The target is the PF08974 domain protein from Propionibacterium acidifaciens.

Target sequence: MLISCFVAPDDEQAAQVIDWPSGPVEPAGDAEGQDAFPVVDTKIEPVVTLTKLAEILSGIPYDELAADKRISTLLAQKDEYEVLVLTVSDSVKAALAGASDEDLVRAAGPWSQIEEFHGLIDPDDLLEVMRELGLLARQAVDSGHSMYVWWCA

Starting binder sequence: RLSEREERIKNAFSQLNFAKALLPLAKNSKDKELYDKAKKYVEEGEKIYEEIVKEDSDEIDEELDRELKKIMKELLQELFEIKEELEEQ

In silico complex, binder last:
Amino acid sequence: MLISCFVAPDDEQAAQVIDWPSGPVEPAGDAEGQDAFPVVDTKIEPVVTLTKLAEILSGIPYDELAADKRISTLLAQKDEYEVLVLTVSDSVKAALAGASDEDLVRAAGPWSQIEEFHGLIDPDDLLEVMRELGLLARQAVDSGHSMYVWWCA
Amino acid sequence: RLSEREERIKNAFSQLNFAKALLPLAKNSKDKELYDKAKKYVEEGEKIYEEIVKEDSDEIDEELDRELKKIMKELLQELFEIKEELEEQ
């Protein structure tokens, strides 16, 4: 299982990643020679856990965040849903981008305690991922681009 | 950091978490193939759990065992409900 959170200018360009065997980090085929999209690689489930992180960082309730259709819109799939490209909502992007390092430090403990992690993931390891995601989200905001997920089983 | 057993337990939860992420999408889109994919994640999580249990059961943390059983039960119920919705066309 590989999960890449990435930044692309729009849904059309994000969806093209479905045809890249290594995901957003290495353009392939007709896009060969194009610059790679900005990427954070992880093994963490990227829909429920990132929505809960956004709730911790922003104070916006989970159900309100999840009501946005873009919380996980399927843009493309391949190989009988073994490979997916999903959206990340603007509100989740904004929560990550707006978080200071102090906010991330304070969120690591609470995020490590969500049901999905079952106390098995060290808060310090999660903080490292959060810092990478925060940087990625800020790149998206600064460029007027969107965040996406490449999910490869 | 994690022992081999802890990594397998973490992998079981990870599979079940992926199912939990996909099931609302499958339900809302009425996408049977996506439902079948989410179901395969549940089955993989159950398989890992069964392999862990076949080892000496005295080695399983009782709280983690309870949590695995809880999420598996919840996901099996969700799968059943969504399957019935898809078949009641």

All structures and binding changes described here came from computational prediction, and none was measured.

The first step was Y41M, in the binder's second helix, where Tyr41 lay against the target's Met1 and Trp151 and hydrogen-bonded to the tryptophan. Predicted binding was reduced, and the starting design remained the parent sequence. Met41 still reached Met1 but lost Trp151. Methionine has neither a ring nor a hydroxyl, which probably cost more than new contacts from the binder's Leu25 and Ile71 could repay.

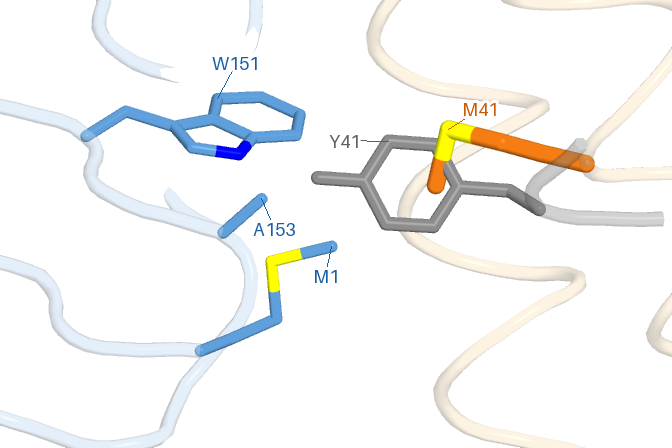
Y41M is shown with the old side chain in gray, the new one in orange, and the target's Met1, Trp151 and Ala153 in blue. Dashes in these pictures mark polar contacts in a single prediction; the text follows the consensus of the predictions, so the two can differ.

N17A changed a first-helix asparagine that touched the target's Glu45 and Glu116 and hydrogen-bonded to the Glu116 backbone. Computed binding went down sharply. Ala17 kept only Glu45, the binder shifted, and its Phe18 slid away from the target's Ile3 and Glu45 toward Leu84 and Ala153. The amide's hydrogen bond may have held the helix in register, something a methyl group could not do.

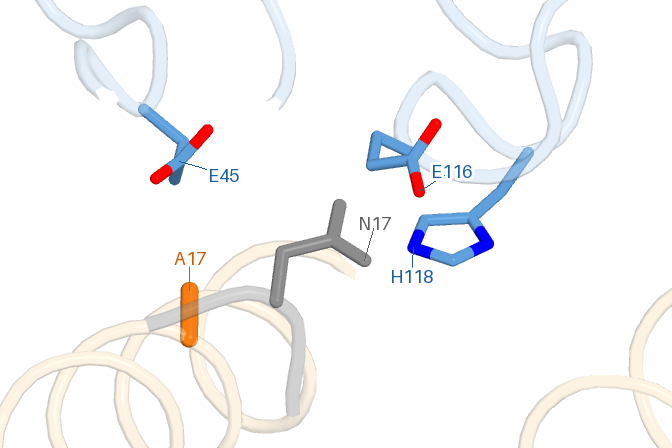
N17A is shown with the target's Glu45, Glu116 and His118.

Next came D31M, in the loop between the binder's first two helices. Asp31 rested against the target's Tyr81 and formed a hydrogen bond with it. The variant underperformed badly in silico. The binder adopted a different pose, in which Met31 had no consistent partner on the target. A short polar side chain seemed to help secure this edge of the interface, and a longer, greasy one could not replace its hydrogen bond.

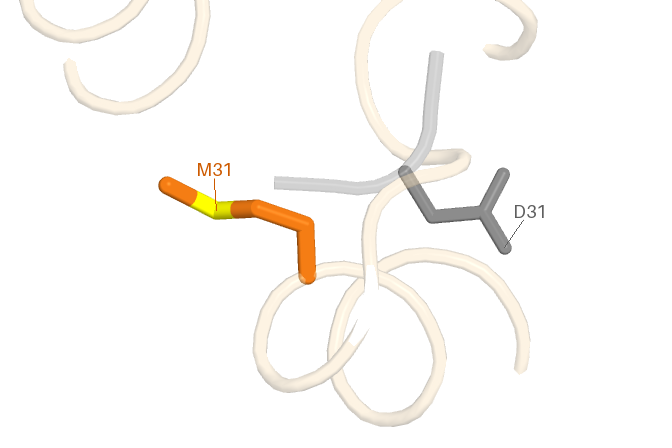
D31M is shown with the old binder laid onto the new pose and no target residue close enough to draw.

E33V replaced a second-helix glutamate that also leaned on the target's Tyr81. Predicted binding improved, and this variant became the parent sequence. Val33 touched Glu80 as well as Tyr81, while the binder's Ile71 gained contact with the target's Glu115. This target loop carries the acidic Asp79, Glu80 and Glu82, so removing a negative charge probably eased repulsion while leaving a compact nonpolar group against the tyrosine.

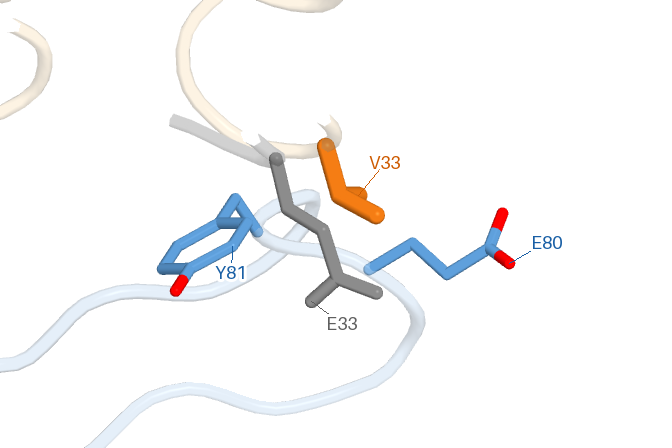
E33V is shown with the target's Glu80 and Tyr81.

F18L altered the first helix, where Phe18 sat among the target's Met1, Ile3, Glu45 and Trp151. The mutation was predicted to be very harmful. Leu18 retained Met1 and Trp151 but reached neither Ile3 nor Glu45, and the binder's Tyr41 also came away from Met1. Leucine preserved the hydrophobic character, so the likely problem was shape: it could not span the site as the broad, flat ring had.

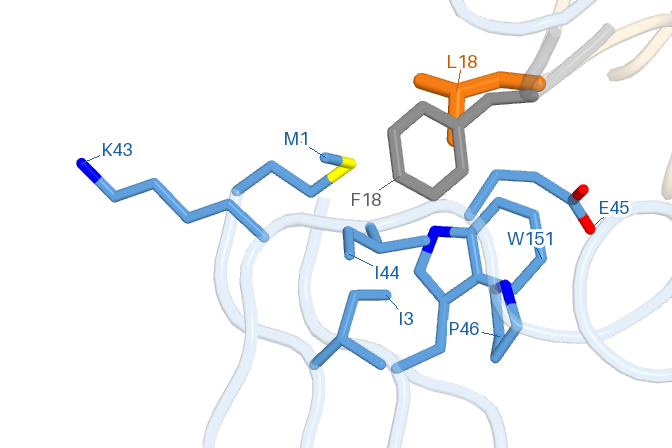
F18L is shown with the target's Met1, Ile3, Lys43, Ile44, Glu45, Pro46 and Trp151.

F18M tried a flexible, unbranched side chain in place of the same ring. This variant was also expected to be a much weaker binder than the parent sequence. Met18 reached the target's Met1, Glu45 and Trp151, yet still missed Ile3, and the binder's Tyr41 again lost Met1. Together, the two substitutions suggested that phenylalanine both filled the site as far as Ile3 and supported the neighboring tyrosine's contact.

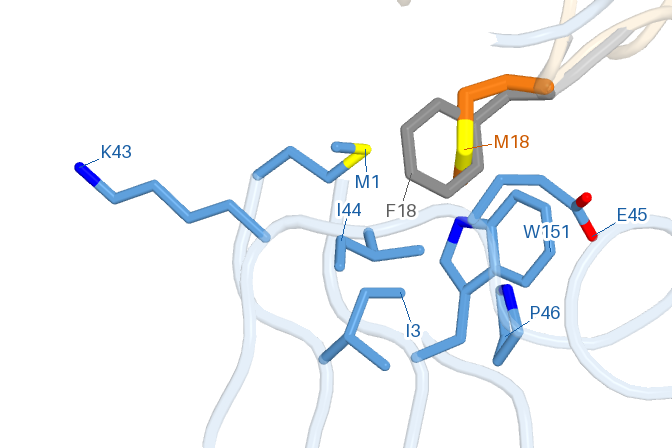
F18M is shown with the target's Met1, Ile3, Lys43, Ile44, Glu45, Pro46 and Trp151.

I9V trimmed a first-helix residue that only grazed the target's Leu120. Predicted binding was essentially unchanged, and the parent sequence was kept. Val9 made the same glancing contact, so the deleted methyl group had probably contributed little.

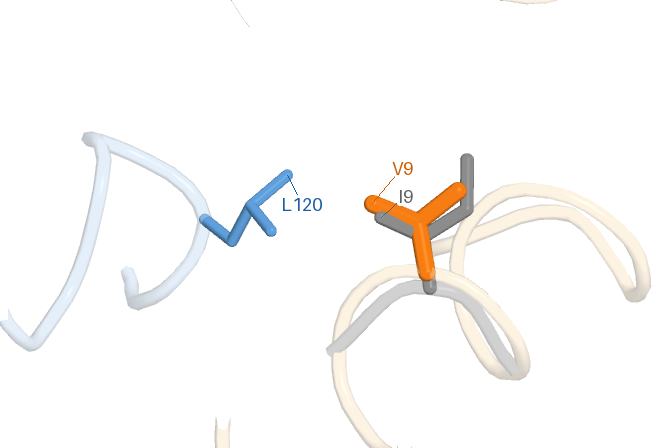
I9V is shown with the target's Leu120.

E6M lay about a turn earlier in that helix, where Glu6 likewise just brushed the target's Leu120. The mutation was predicted to be harmless but offered no gain, and it was not adopted. Met6 stayed at the margin. Elsewhere, the binder's Leu64 gained contact with Leu120, while its Lys10 lost the target's Ile121 and its Glu67 lost a hydrogen bond to His118. Position 6 was apparently too peripheral for added hydrophobicity to pay off.

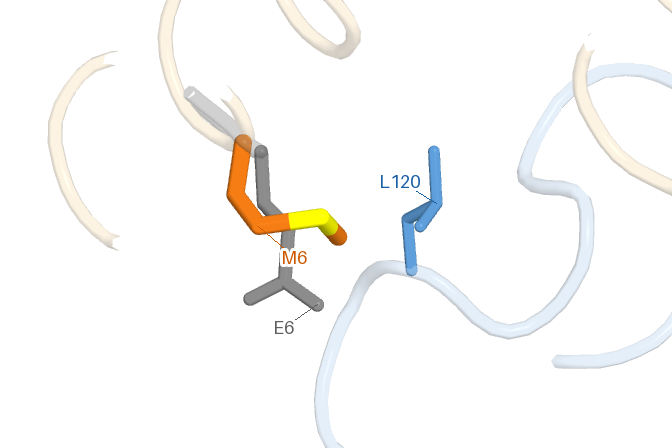
E6M is shown with the target's Leu120.

D31N returned to the loop aspartate that touched and hydrogen-bonded to the target's Tyr81. Computed binding held level, so Asp31 stayed. Asn31 preserved both interactions, and the binder's Leu25 and Leu64 picked up the target's Leu74 and His118, respectively, without evident benefit. Set beside D31M, this suggested that the position needed a short side chain able to hydrogen-bond, with the negative charge being optional.

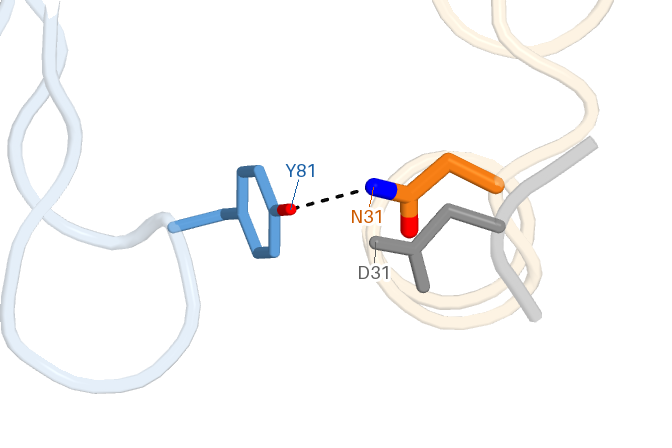
D31N is shown with the target's Tyr81.

A21M enlarged a first-helix alanine nestled against the target's Glu45, Val47 and Trp151. Predicted binding was greatly reduced. Met21 touched Val47 and Trp151 but not Glu45, and the binder's Ile71 lost the target's Glu115. The alanine methyl probably already filled the available room, so a longer side chain disturbed the helix's close approach.

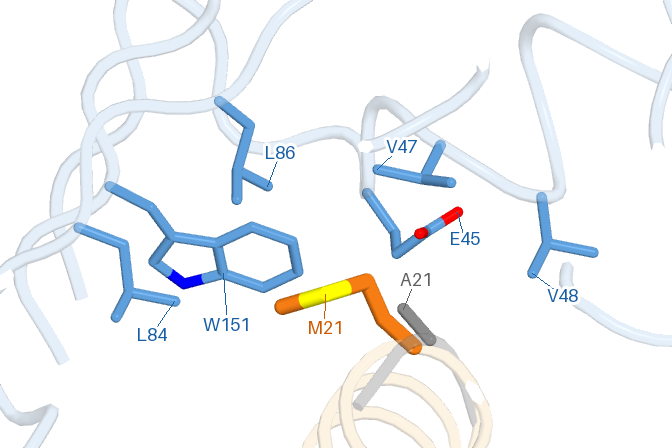
A21M is shown with the target's Glu45, Val47, Val48, Leu84, Leu86 and Trp151.

A21L put a branched side chain at that same alanine. Computed binding again fell steeply. Leu21 met the target's Leu86 and Trp151 but gave up Glu45 and Val47, while the binder's Asn17 and Lys20 lost close contact with Glu116 and Val48, respectively. A new salt bridge between the binder's Lys40 and the target's Glu82 did not compensate. With both larger residues faring poorly, lack of space was the simplest explanation.

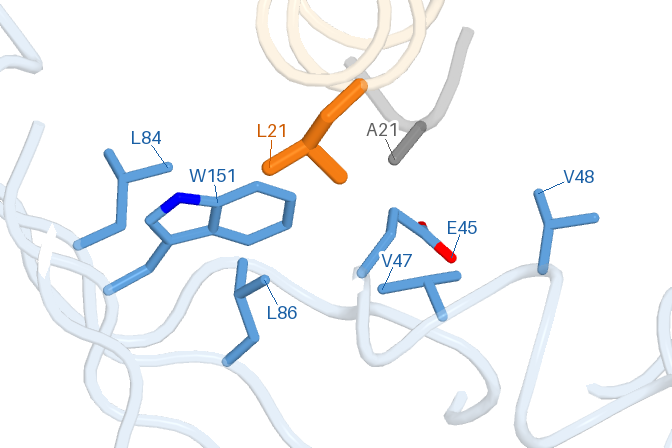
A21L is shown with the target's Glu45, Val47, Val48, Leu84, Leu86 and Trp151.

L22V shortened the next residue along the helix, a leucine lying against the target's Trp151. The variant underperformed the parent sequence in silico. Val22 still touched Trp151, so the contacts alone did not explain the loss. Valine may have covered the indole ring less fully, or its branching near the backbone may have suited the helix less well.

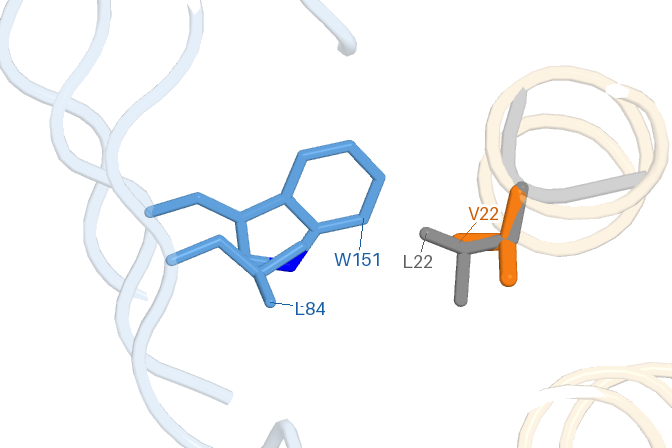
L22V is shown with the target's Leu84 and Trp151.

F13Q exchanged a first-helix phenylalanine, which lay against the target's His118 and Leu120, for a polar residue. It was expected to make a far weaker binder. The model could not place this variant reliably, so no contacts could be assigned to Gln13. One possibility was that a flexible amide made a poor partner for the histidine ring and the neighboring leucine.

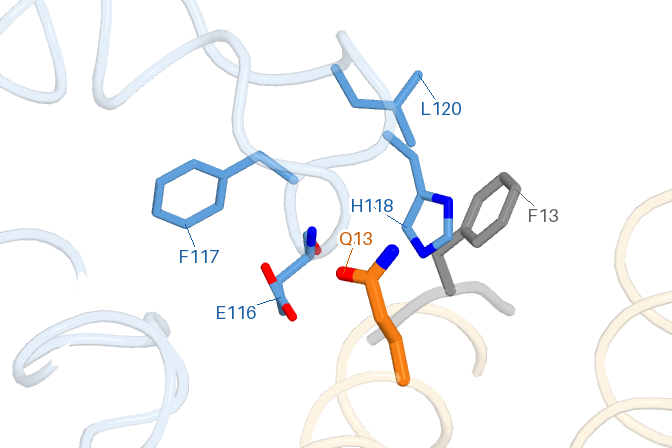
F13Q is shown with the target's Glu116, Phe117, His118 and Leu120.

F13V replaced the same phenylalanine with a small nonpolar side chain. Computed binding went up, and the mutation joined E33V in the parent sequence. Val13 kept the target's His118 but no longer reached Leu120. The binder's Leu64 and Leu68, on the third helix, closed in on His118, and its Lys10 traded contact with Ile121 for a hydrogen bond to the Leu120 backbone. Given the glutamine result, the position appeared to favor nonpolar character, while less bulk may have let the target loop settle between the helices.

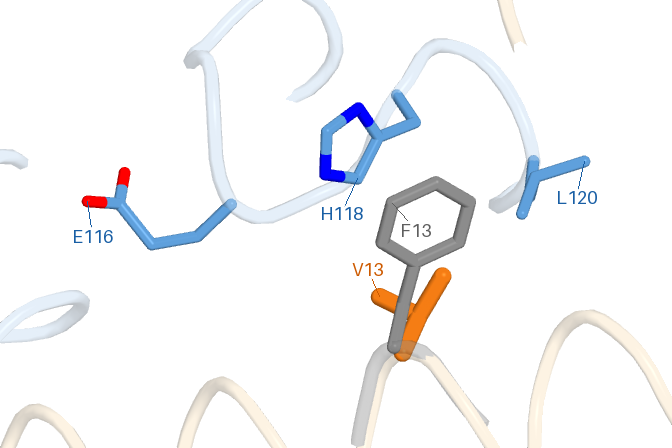
F13V is shown with the target's Glu116, His118 and Leu120.

N28Q lengthened a residue at the end of the first helix that had no regular contact with the target. Predicted binding stayed about the same, and the mutation was left out. Gln28 found no partner either. The hydrogen bond from the binder's Lys10 to the target's Leu120 backbone disappeared, suggesting that it had not been the main benefit of F13V.

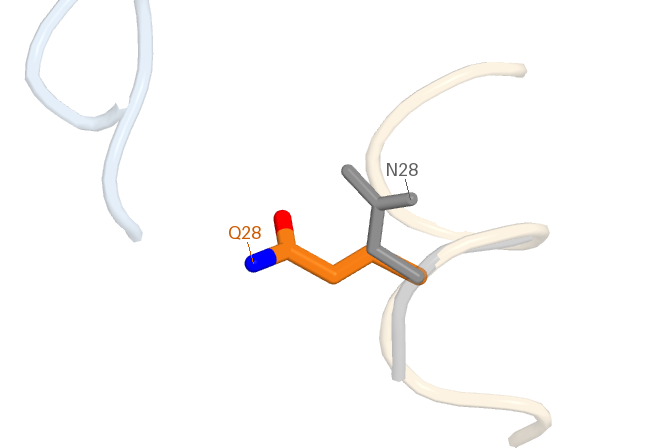
N28Q is shown with no target residue close enough to draw.

E67D shortened a third-helix glutamate that hydrogen-bonded to the target's His118. The variant performed on a par with the parent sequence in silico and was not carried forward. Asp67 lost the bond and only skimmed the histidine. That interaction therefore seemed dispensable, perhaps because nonpolar contacts already held His118.

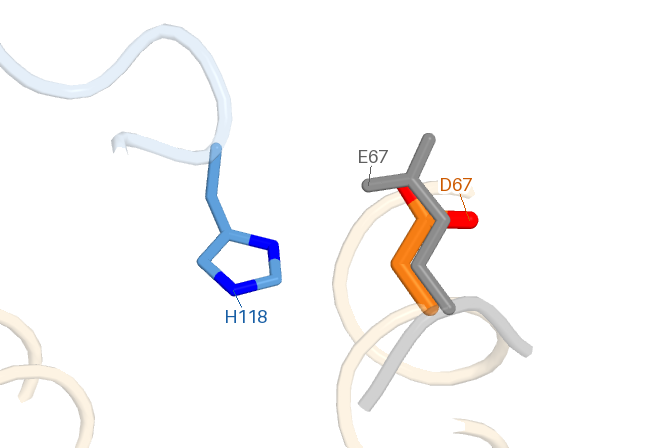
E67D is shown with the target's His118.

K37R changed a second-helix lysine that lay along the target's Tyr81 and formed a salt bridge with Glu82. The mutation was predicted to be helpful and entered the parent sequence. Arg37 touched Tyr81 and Glu82 and, in place of the salt bridge, hydrogen-bonded to the Glu80 backbone. The longer, flat-ended side chain probably fitted this acidic loop better while keeping a positive charge. The gain came even though the binder's Lys10 lost its bond to the Leu120 backbone and its Lys20 lost a salt bridge to Glu115.

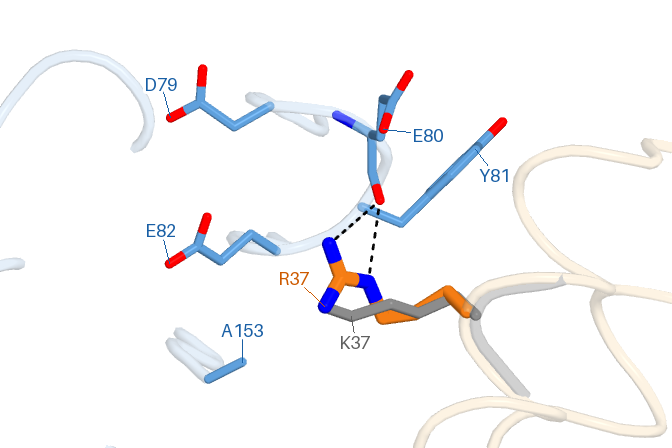
K37R is shown with the target's Asp79, Glu80, Tyr81, Glu82 and Ala153.

The best design overall combined F13V, E33V and K37R. It was expected to be a much stronger binder than the starting design, and its interface was modelled with confidence.

Final binder sequence: RLSEREERIKNAVSQLNFAKALLPLAKNSKDKVLYDRAKKYVEEGEKIYEEIVKEDSDEIDEELDRELKKIMKELLQELFEIKEELEEQ

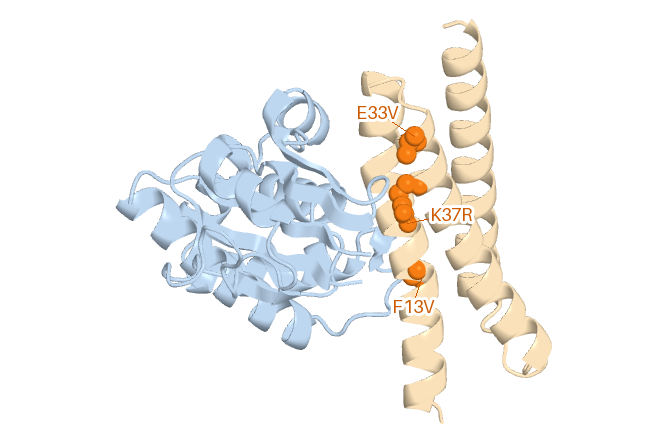
The final complex is shown with the target in pale blue, the binder in pale orange, and the side chains that differ from the start as orange spheres.

Across these steps, the predictions favored a closely fitted core against the target's Met1, Ile3, Glu45, Val47 and Trp151. On the binder, that meant aromatic rings at Phe18 and Tyr41, a very small side chain at Ala21, and leucine rather than valine at position 22. Beside this core, Asn17 supplied a hydrogen bond to the target's Glu116 backbone. Replacing either ring with the non-aromatic residues tried, enlarging Ala21 or removing the Asn17 amide all reduced predicted binding.

The gains came at the two flanking target loops. Around Glu80, Tyr81 and Glu82, the predictions favored a short hydrogen-bonding residue (Asp or Asn) at binder position 31, valine over an acid at 33, and arginine over lysine at 37. At the target's His118 and Leu120, they favored a compact nonpolar residue at binder position 13, with Leu64 and Leu68 alongside. Methionine at 31 and glutamine at 13 were the substitutions to avoid, whereas the mutations tried at 6, 9, 28 and 67 made little difference. Like charges remained close between the binder's Lys20 and the target's Lys52, and between the binder's Glu74 and the target's Glu115, but no step tested whether removing them would help.